Researcher: The target is NosL from Cardiobacterium: MKTLITPLALALLLTACGDDKPTAAAEPVATIPTDARDYFNQMGVSDTGGSKGQVRRSDNGETLWFDSVRTTLTYLRLPETANQPLTAWVSAHDNAAQWLAVNDAWYVHTPEAPQLIGKDDYFPFADKAAAEKFAGEHQGKILRASDISEQELQL

The starting nanobody is: DVQLVESGGGLVQAGGSLGLSCAASGTISGKNTMGWYRQAPGKQREMVATSFEDILIQYADSAKGRFTISRDNAKNTVYLQMNSLKPEDTAVYYCNYILHRGLRPPEQYWGQGTQVTVSS

The two are predicted to dock like this:
């Protein structure tokens, strides 16, 4: 993979140059825009509790926002999106400023979620030990993204 | 272009029940989210309940346990069953239709609203 840091860096100019390859690695947007709306329900993403999601098209850089892990994963599992060049992140439960690649997170699902965050959703963690501790505290079950299928999301 | 027609509003005593419906017509294609929002006098419009297809159902905290959203997708119609109504539920209730376009931003449409009045 080659860096597209330009140098104007090309000076830095590392972005050499014709830049615009669809395969460039995407990075998460660090701060949720105050006007971000959930793709499915168009409510303000920050209006509810729990972890949030972002999904990016690799070819044009546009970001879609999601107010929960459930809405993020549902989008990724739809027939029209499942095989598209998308990169996705969810915010860590124990550090809302940390964005985790969807497939790298450890998820906890607990029957206590409605009491904790006001909805049934998944709790992402960067660290497996942190997920295990949270699961033990809340009668939760630990999952990876591959365990959270379309069928699992529909209950 | 999508048009929405709400019905079922009216006057009801506190503790009573009311059912709302909203039929969508026009250029309806693809997956969608339908939902109910409300606006009380002097307040901003707020979400009450939404449903993406028949999955991803969400409720406002004020509605949980009392209101139920459901859909008849063959008729492109969404319903809101409201039970245990309180005077603070008094508002104009608006139907919302969100047309999903995969990788493109969704398009939203709104109904004209139906008045719900809950007397104490």
């Amino acid at each position: 993979m080659k860096t597209l840091i330009t140098p104007l860096a090309l000076a830095l100019l590392l972005t050499a140059c014709g830049d615009d390859k669809p395969t460039a690695a995407a990075e998460p947007v660090a701060t949720i825009p105050t006007d971000a709306r959930d793709y499915f329900n168009q409510m303000g993403v920050s209006d509810t509790g729990g972890s949030k999601g972002q999904v990016r098209r690799s070819d044009n850089g546009e970001t879609l926002w999601f107010d929960s892990v459930r809405t993020t994963l549902t989008y990724l599992r739809l027939p029209e999106t499942a095989n598209q060049p998308l990169t996705a992140w969810v915010s860590a439960h124990d550090n809302a400023a940390q964005w985790l690649a969807v497939n790298d997170a450890w998820y906890v699902h607990t029957p206590e979620a409605p009491q904790l965050i006001g909805k049934d959703d998944y709790f992402p963690f960067a660290d497996k030990a942190a997920a295990e501790k949270f699961a033990g505290e809340h009668q939760g079950k630990i999952l990876r993204a591959s365990d959270i299928s379309e069928q699992e999301l529909q209950l | 272009d999508v048009q929405l027609v709400e019905s079922g509003g009216g006057l009801v005593q506190a503790g009573g029940s009311l059912g709302l419906s909203c039929a969508a017509s026009g250029t309806i294609s693809g997956k969608n989210t339908m939902g109910w929002y409300r606006q009380a006098p002097g307040k901003q419009r707020e979400m009450v309940a939404t449903s993406f297809e028949d999955i991803l159902i969400q409720y406002a905290d004020s509605a949980k346990g009392r209101f139920t959203i459901s859909r008849d997708n063959a008729k492109n119609t969404v319903y809101l069953q409201m039970n245990s109504l309180k005077p603070e539920d008094t508002a104009v209730y608006y139907c919302n239709y969100i047309l999903h376009r995969g990788l493109r931003p969704p398009e939203q449409y709104w109904g004209q609203g139906t008045q719900v009045t809950v007397s104490s």

Modeller: All structures and binding outcomes here are computed predictions, with no experiment behind them.

Researcher: The first design changes binder isoleucine 55 to leucine and leucine 103 to glycine. Ile55, in CDR2, touches target Gln154; Leu103, in CDR3, rests against target Arg57, Gln84 and Leu86. Is this favourable or unfavourable for binding?

Modeller: Unfavourable, by prediction, so the starting design remains the baseline. Both replacements only graze the target, and binder Arg101 and Gly102 lose backbone hydrogen bonds to target Tyr39. Leu103 may brace that loop, though either mutation could be responsible.

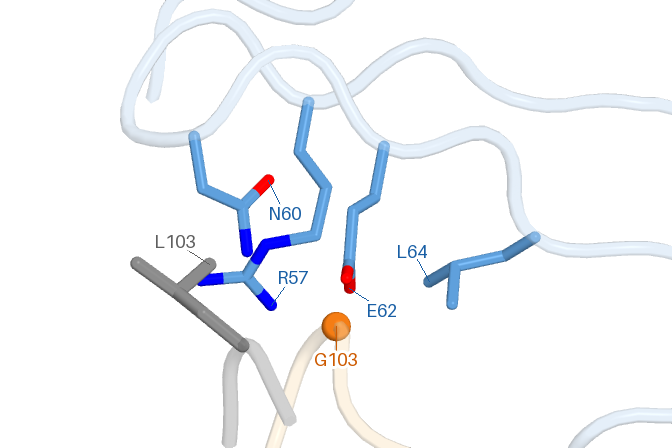
Leucine 103 to glycine, with the old binder overlaid on the new pose: old side chain gray, new residue orange, and target Arg57, Asn60, Glu62 and Leu64 blue. Each close-up shows one of several predicted models, with close polar atoms joined by dashes; the text goes by what most predictions agree on, which may be fewer bonds.

Researcher: In CDR3, Ile98 contacts target Asn41 and Gln42, and Arg101's backbone bonds to target Tyr39. Does changing isoleucine 98 to proline and arginine 101 to isoleucine make a weaker or stronger partner?

Modeller: Far weaker, the prediction suggests. The binder shifts, both positions make only glancing contact, and that hydrogen bond disappears. Proline may distort the loop, but its effect isn't isolated.

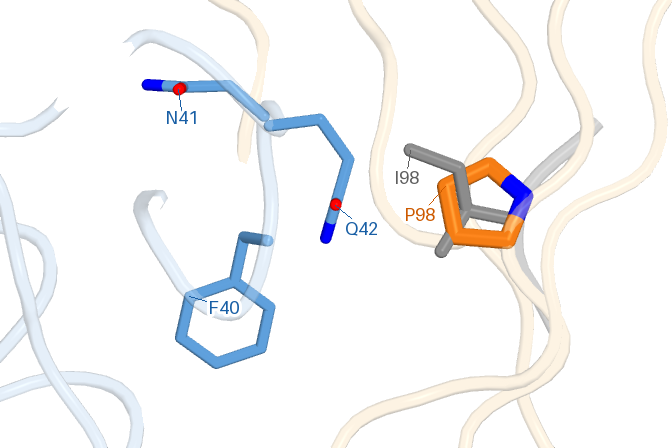
Isoleucine 98 to proline, beside target Phe40, Asn41 and Gln42.

Researcher: CDR3's His100 lies against target Tyr39 and Phe40. Does histidine 100 to glycine weaken binding?

Modeller: No, it strengthens predicted binding and joins the baseline. Gly100 merely brushes target Tyr39, so contacts don't explain the gain. Perhaps glycine relieves crowding or lets the loop turn more easily.

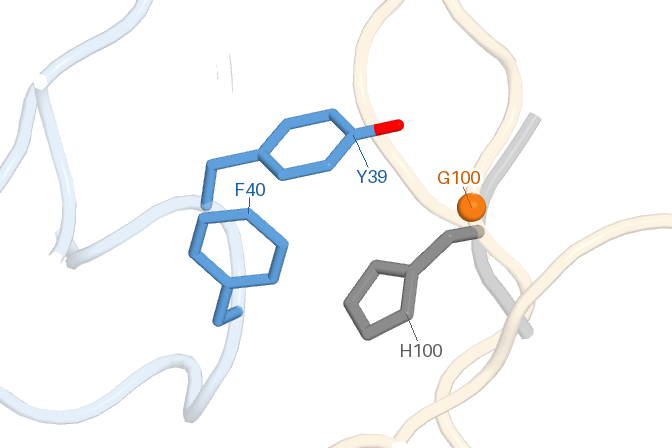
Histidine 100 to glycine, beside target Tyr39 and Phe40.

Researcher: CDR3's Pro106 also rests on target Tyr39. Suppose I claim proline 106 to histidine binds better than the baseline. Do you agree?

Modeller: I disagree; it is predicted to bind far worse. Histidine finds no lasting contact, and binder Thr33 loses its packing against target Phe40. Proline's compact, rigid ring probably both fits the tyrosine and shapes the loop.

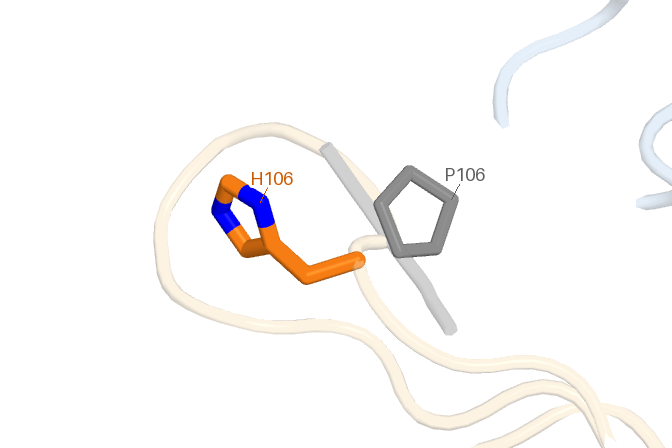
Proline 106 to histidine, with the old binder overlaid on the new pose.

Researcher: Does binder leucine 103 to asparagine, where it meets target Arg57, Gln84 and Leu86, compromise recognition?

Modeller: Yes, predicted recognition suffers severely, and no reliable binding pose emerges. Asparagine is similar in size but polar, suggesting this patch prefers nonpolar bulk, which glycine also lacks.

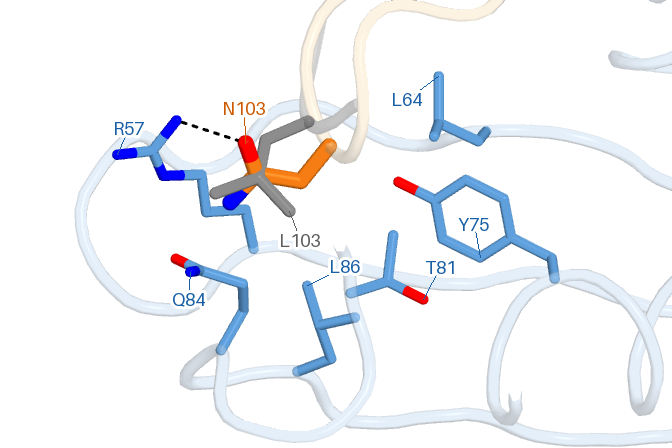
Leucine 103 to asparagine, among target residues including Arg57, Gln84 and Leu86.

Researcher: Back at the contact with target Tyr39, is binder proline 106 to phenylalanine favourable or unfavourable?

Modeller: Strongly unfavourable in the prediction, which cannot place the binder with confidence. As with histidine, a larger aromatic ring seems a poor substitute for proline's shape.

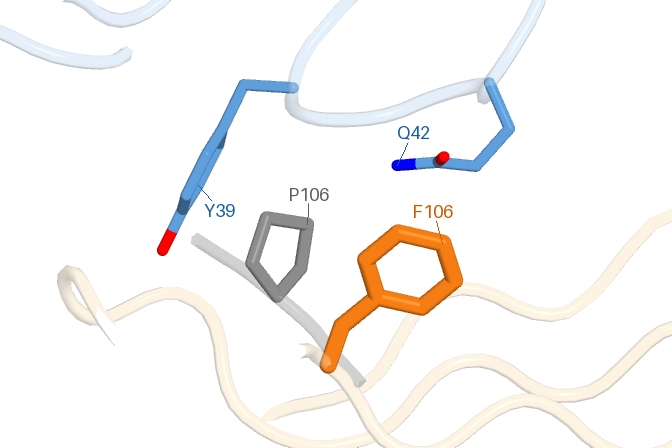
Proline 106 to phenylalanine, with target Tyr39 and Gln42.

Researcher: Binder Ile98 sits against target Asn41 and Gln42, both polar. Does isoleucine 98 to asparagine give a weaker or stronger partner?

Modeller: Weaker, as modelled. Yet Asn98 hydrogen-bonds to the backbone of target Tyr39 and Phe40 and still touches Gln42, while binder Ile55 loses target Gln154. The new bonds may not repay the cost of taking an amide out of water and losing isoleucine's fit.

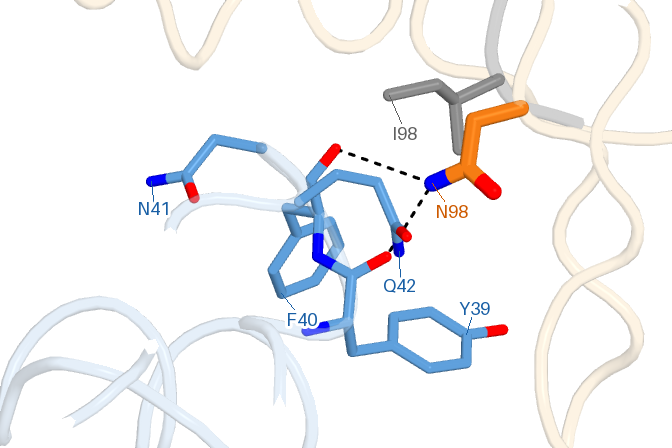
Isoleucine 98 to asparagine, along target Tyr39 through Gln42.

Researcher: CDR2's Phe52 contacts target Phe40 and Leu78, and binder Arg101 has its backbone bond to target Tyr39. Do phenylalanine 52 to tyrosine and arginine 101 to tryptophan weaken binding?

Modeller: Yes, predicted binding falls sharply. Those contacts survive, and target Glu80 gains packing from Trp101 and a salt bridge from binder Lys31. However, binder Ile55 and Leu103 lose target Gln154 and Leu86, respectively. The contacts don't readily explain so large a drop.

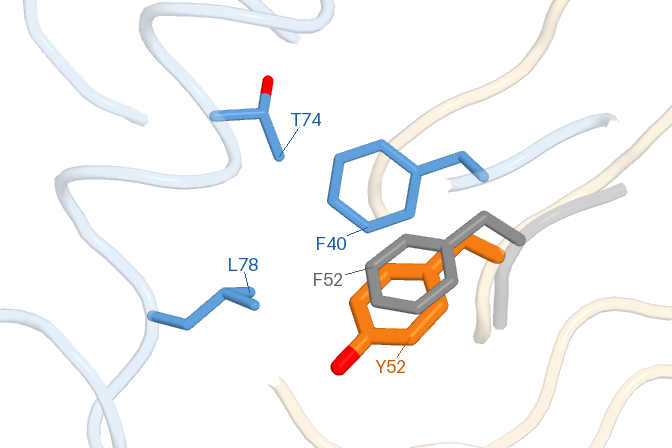
Phenylalanine 52 to tyrosine, with target Phe40, Thr74 and Leu78.

Researcher: Take binder phenylalanine 52 to leucine, at target Phe40 and Leu78, with isoleucine 98 to glutamine, at target Asn41 and Gln42. Would you agree this beats the baseline?

Modeller: No, it is expected to bind far worse, with no dependable pose. Disturbing both nonpolar contacts may remove too much support around target Phe40 and its neighbours.

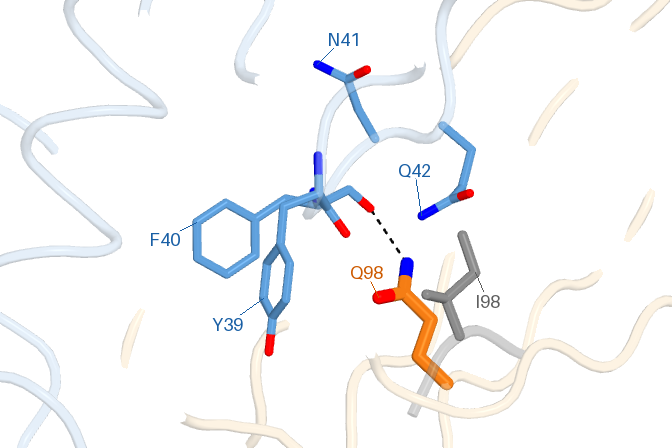
Isoleucine 98 to glutamine, along target Tyr39 through Gln42.

Researcher: CDR1's Thr33 touches target Phe40 and hydrogen-bonds to its backbone; CDR2's Leu56 contacts target Phe40, Thr71 and Thr74. Do threonine 33 to valine and leucine 56 to glycine compromise recognition?

Modeller: Yes, modelled recognition is worse. Val33 touches target Phe40 and Asn41 but lacks the bonding hydroxyl, and Gly56 makes no stable contact. The pose moves, and binder Tyr37 and Gln58 lose hydrogen bonds to target Asn41. Either mutation could contribute.

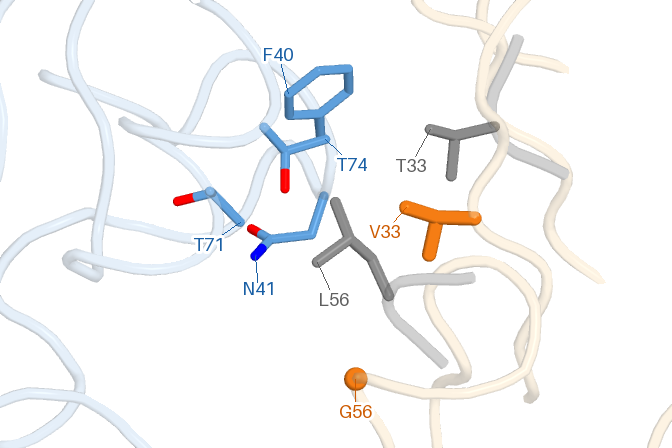
Threonine 33 to valine and leucine 56 to glycine, with target Phe40, Asn41, Thr71 and Thr74.

Researcher: Is binder isoleucine 98 to leucine, again at target Asn41 and Gln42, favourable or unfavourable?

Modeller: Unfavourable for predicted binding. Leucine keeps target Gln42 but loses Asn41, although binder Thr50 and Pro105 gain contacts. Since the two side chains are isomers, isoleucine's branching near the backbone probably matters beyond its hydrophobicity.

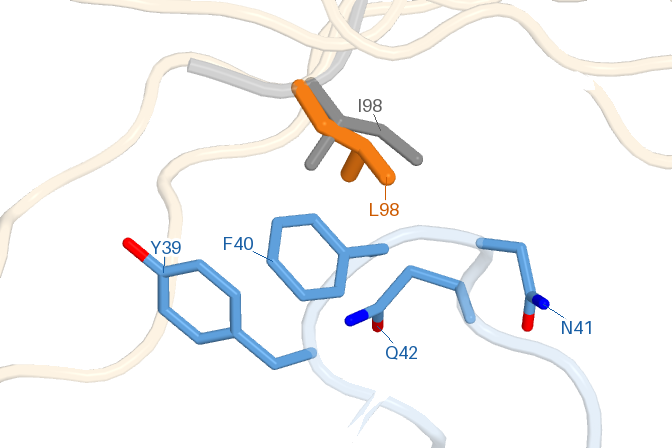
Isoleucine 98 to leucine, along target Tyr39 through Gln42.

Researcher: In CDR2, Asp54 has no consistent target contact, while Leu56 meets target Phe40, Thr71 and Thr74. With aspartate 54 to asparagine and leucine 56 to aspartate, is the binder a weaker or stronger partner?

Modeller: Stronger, it appears from the prediction, and both mutations enter the baseline. Asn54 still lacks a steady partner, and Asp56 sits near target Asp67, a like charge, so their own contacts don't explain it. The binder resettles, perhaps fitting better overall: its Lys31, Thr33 and Phe52 gain target Phe40, Asn41 and Thr71, respectively, while some other contacts go.

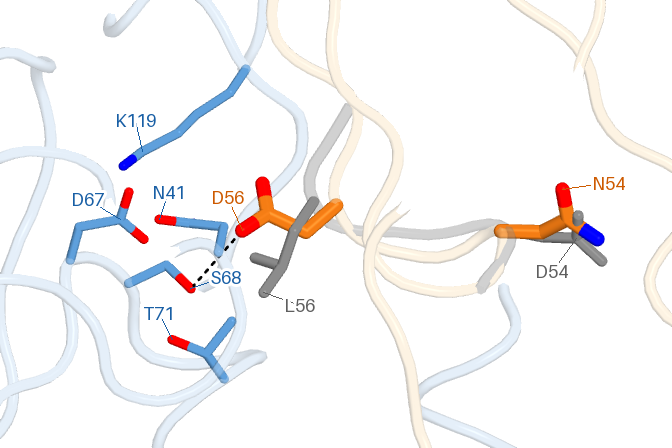
Leucine 56 to aspartate and aspartate 54 to asparagine, with the old binder overlaid on the new pose and target residues including Asp67 and Thr71.

Researcher: Binder Phe52 now contacts target Phe40, Thr71 and Thr74; Ile57, also in CDR2, touches nothing consistently. Do phenylalanine 52 to tyrosine and isoleucine 57 to leucine weaken binding?

Modeller: Yes, greatly, by prediction. Tyr52 loses target Thr71, Leu57 only skims target Lys119, and binder Leu103 stops packing against target Arg57. Both designs containing Tyr52 fare badly, hinting that its hydroxyl is unwelcome, but neither isolates it.

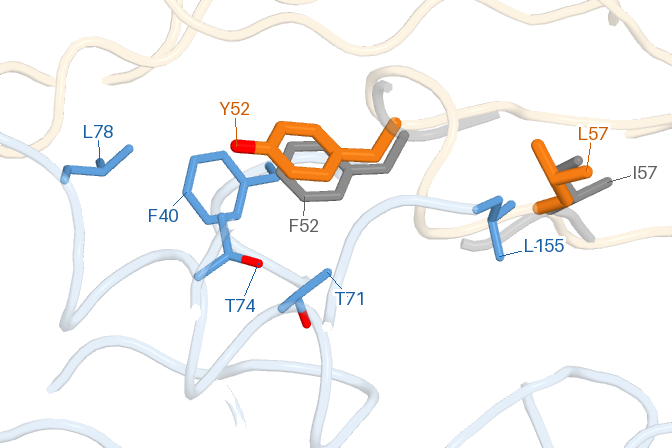
Phenylalanine 52 to tyrosine and isoleucine 57 to leucine, with target residues including Phe40, Thr71 and Thr74.

Researcher: CDR1's Lys31 touches target Phe40, Thr74 and Leu78 and forms a salt bridge with Glu150. CDR3's Arg104 bonds through its backbone to target Tyr39. I claim lysine 31 to histidine with arginine 104 to glutamate binds better. Agree or disagree?

Modeller: Agree, it is predicted to bind better and becomes the baseline. His31 keeps target Leu78 and hydrogen-bonds to Glu80, while Glu104 preserves the backbone bond. Binder Asn54 and Ile57 also engage target Leu155, by a backbone hydrogen bond and packing, respectively. These gains may outweigh the lost salt bridge, though neither mutation can be credited alone.

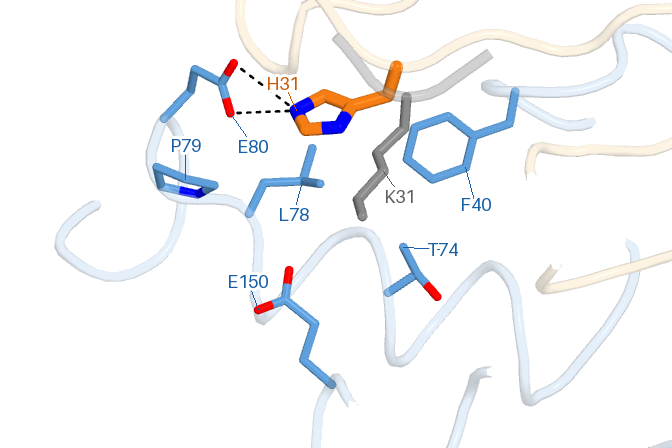
Lysine 31 to histidine, among target residues including Leu78, Glu80 and Glu150.

Researcher: Binder Ile55 now makes a backbone hydrogen bond to target Arg70, and binder Gly100 brushes target Tyr39. Do isoleucine 55 to leucine and glycine 100 to phenylalanine compromise recognition?

Modeller: Yes, computed recognition is far worse. Phe100 lies against target Tyr39 and Phe40, but Leu55 loses the backbone bond, and binder His31, Thr33 and Phe52 each lose an interaction. Bulk at position 100 may unseat the binder, although Leu55 also appears in an earlier losing pair.

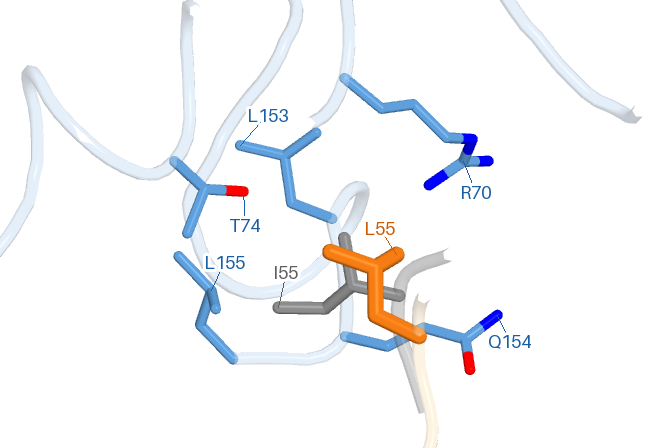
Isoleucine 55 to leucine, near target residues including Arg70, Leu153 and Gln154.

Researcher: Which design is best overall?

Modeller: The one carrying His31, Asn54, Asp56, Gly100 and Glu104. It is predicted to bind far better than the start, with a confidently modelled interface.

Its sequence is: DVQLVESGGGLVQAGGSLGLSCAASGTISGHNTMGWYRQAPGKQREMVATSFENIDIQYADSAKGRFTISRDNAKNTVYLQMNSLKPEDTAVYYCNYILGRGLEPPEQYWGQGTQVTVSS

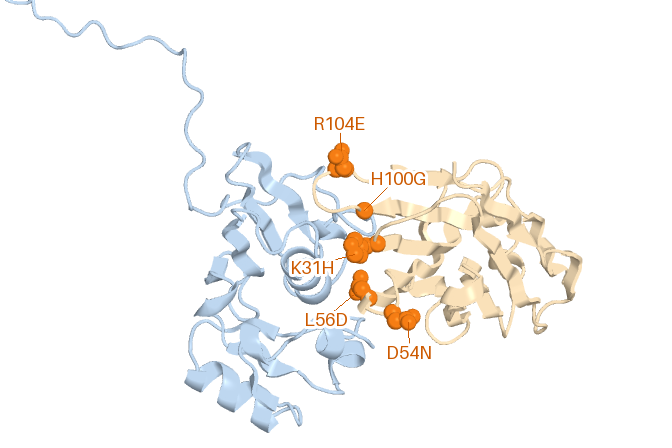
The final complex, with the target pale blue, the binder pale orange and side chains differing from the start as orange spheres.

Researcher: What does this target want from a binder?

Modeller: The predictions favour a close fit around the target loop from Tyr39 to Gln42. In CDR3, that means branched Ile98, tiny Gly100, nonpolar Leu103 and rigid Pro106, with backbone hydrogen bonds from positions 101, 102 and 104. Binder Thr33's hydroxyl and Phe52's ring also look worth keeping against target Phe40, though that evidence comes from paired mutations. Likewise, binder Asn54 with Asp56, and His31 with Glu104, are supported only as pairs.

For the binder, the predictions discourage aromatics at 106, bulk at 100, a polar or absent side chain at 103, and even a conservative swap at 98. Extra contacts alone don't ensure better predicted binding; preserving loop shape seems to matter more.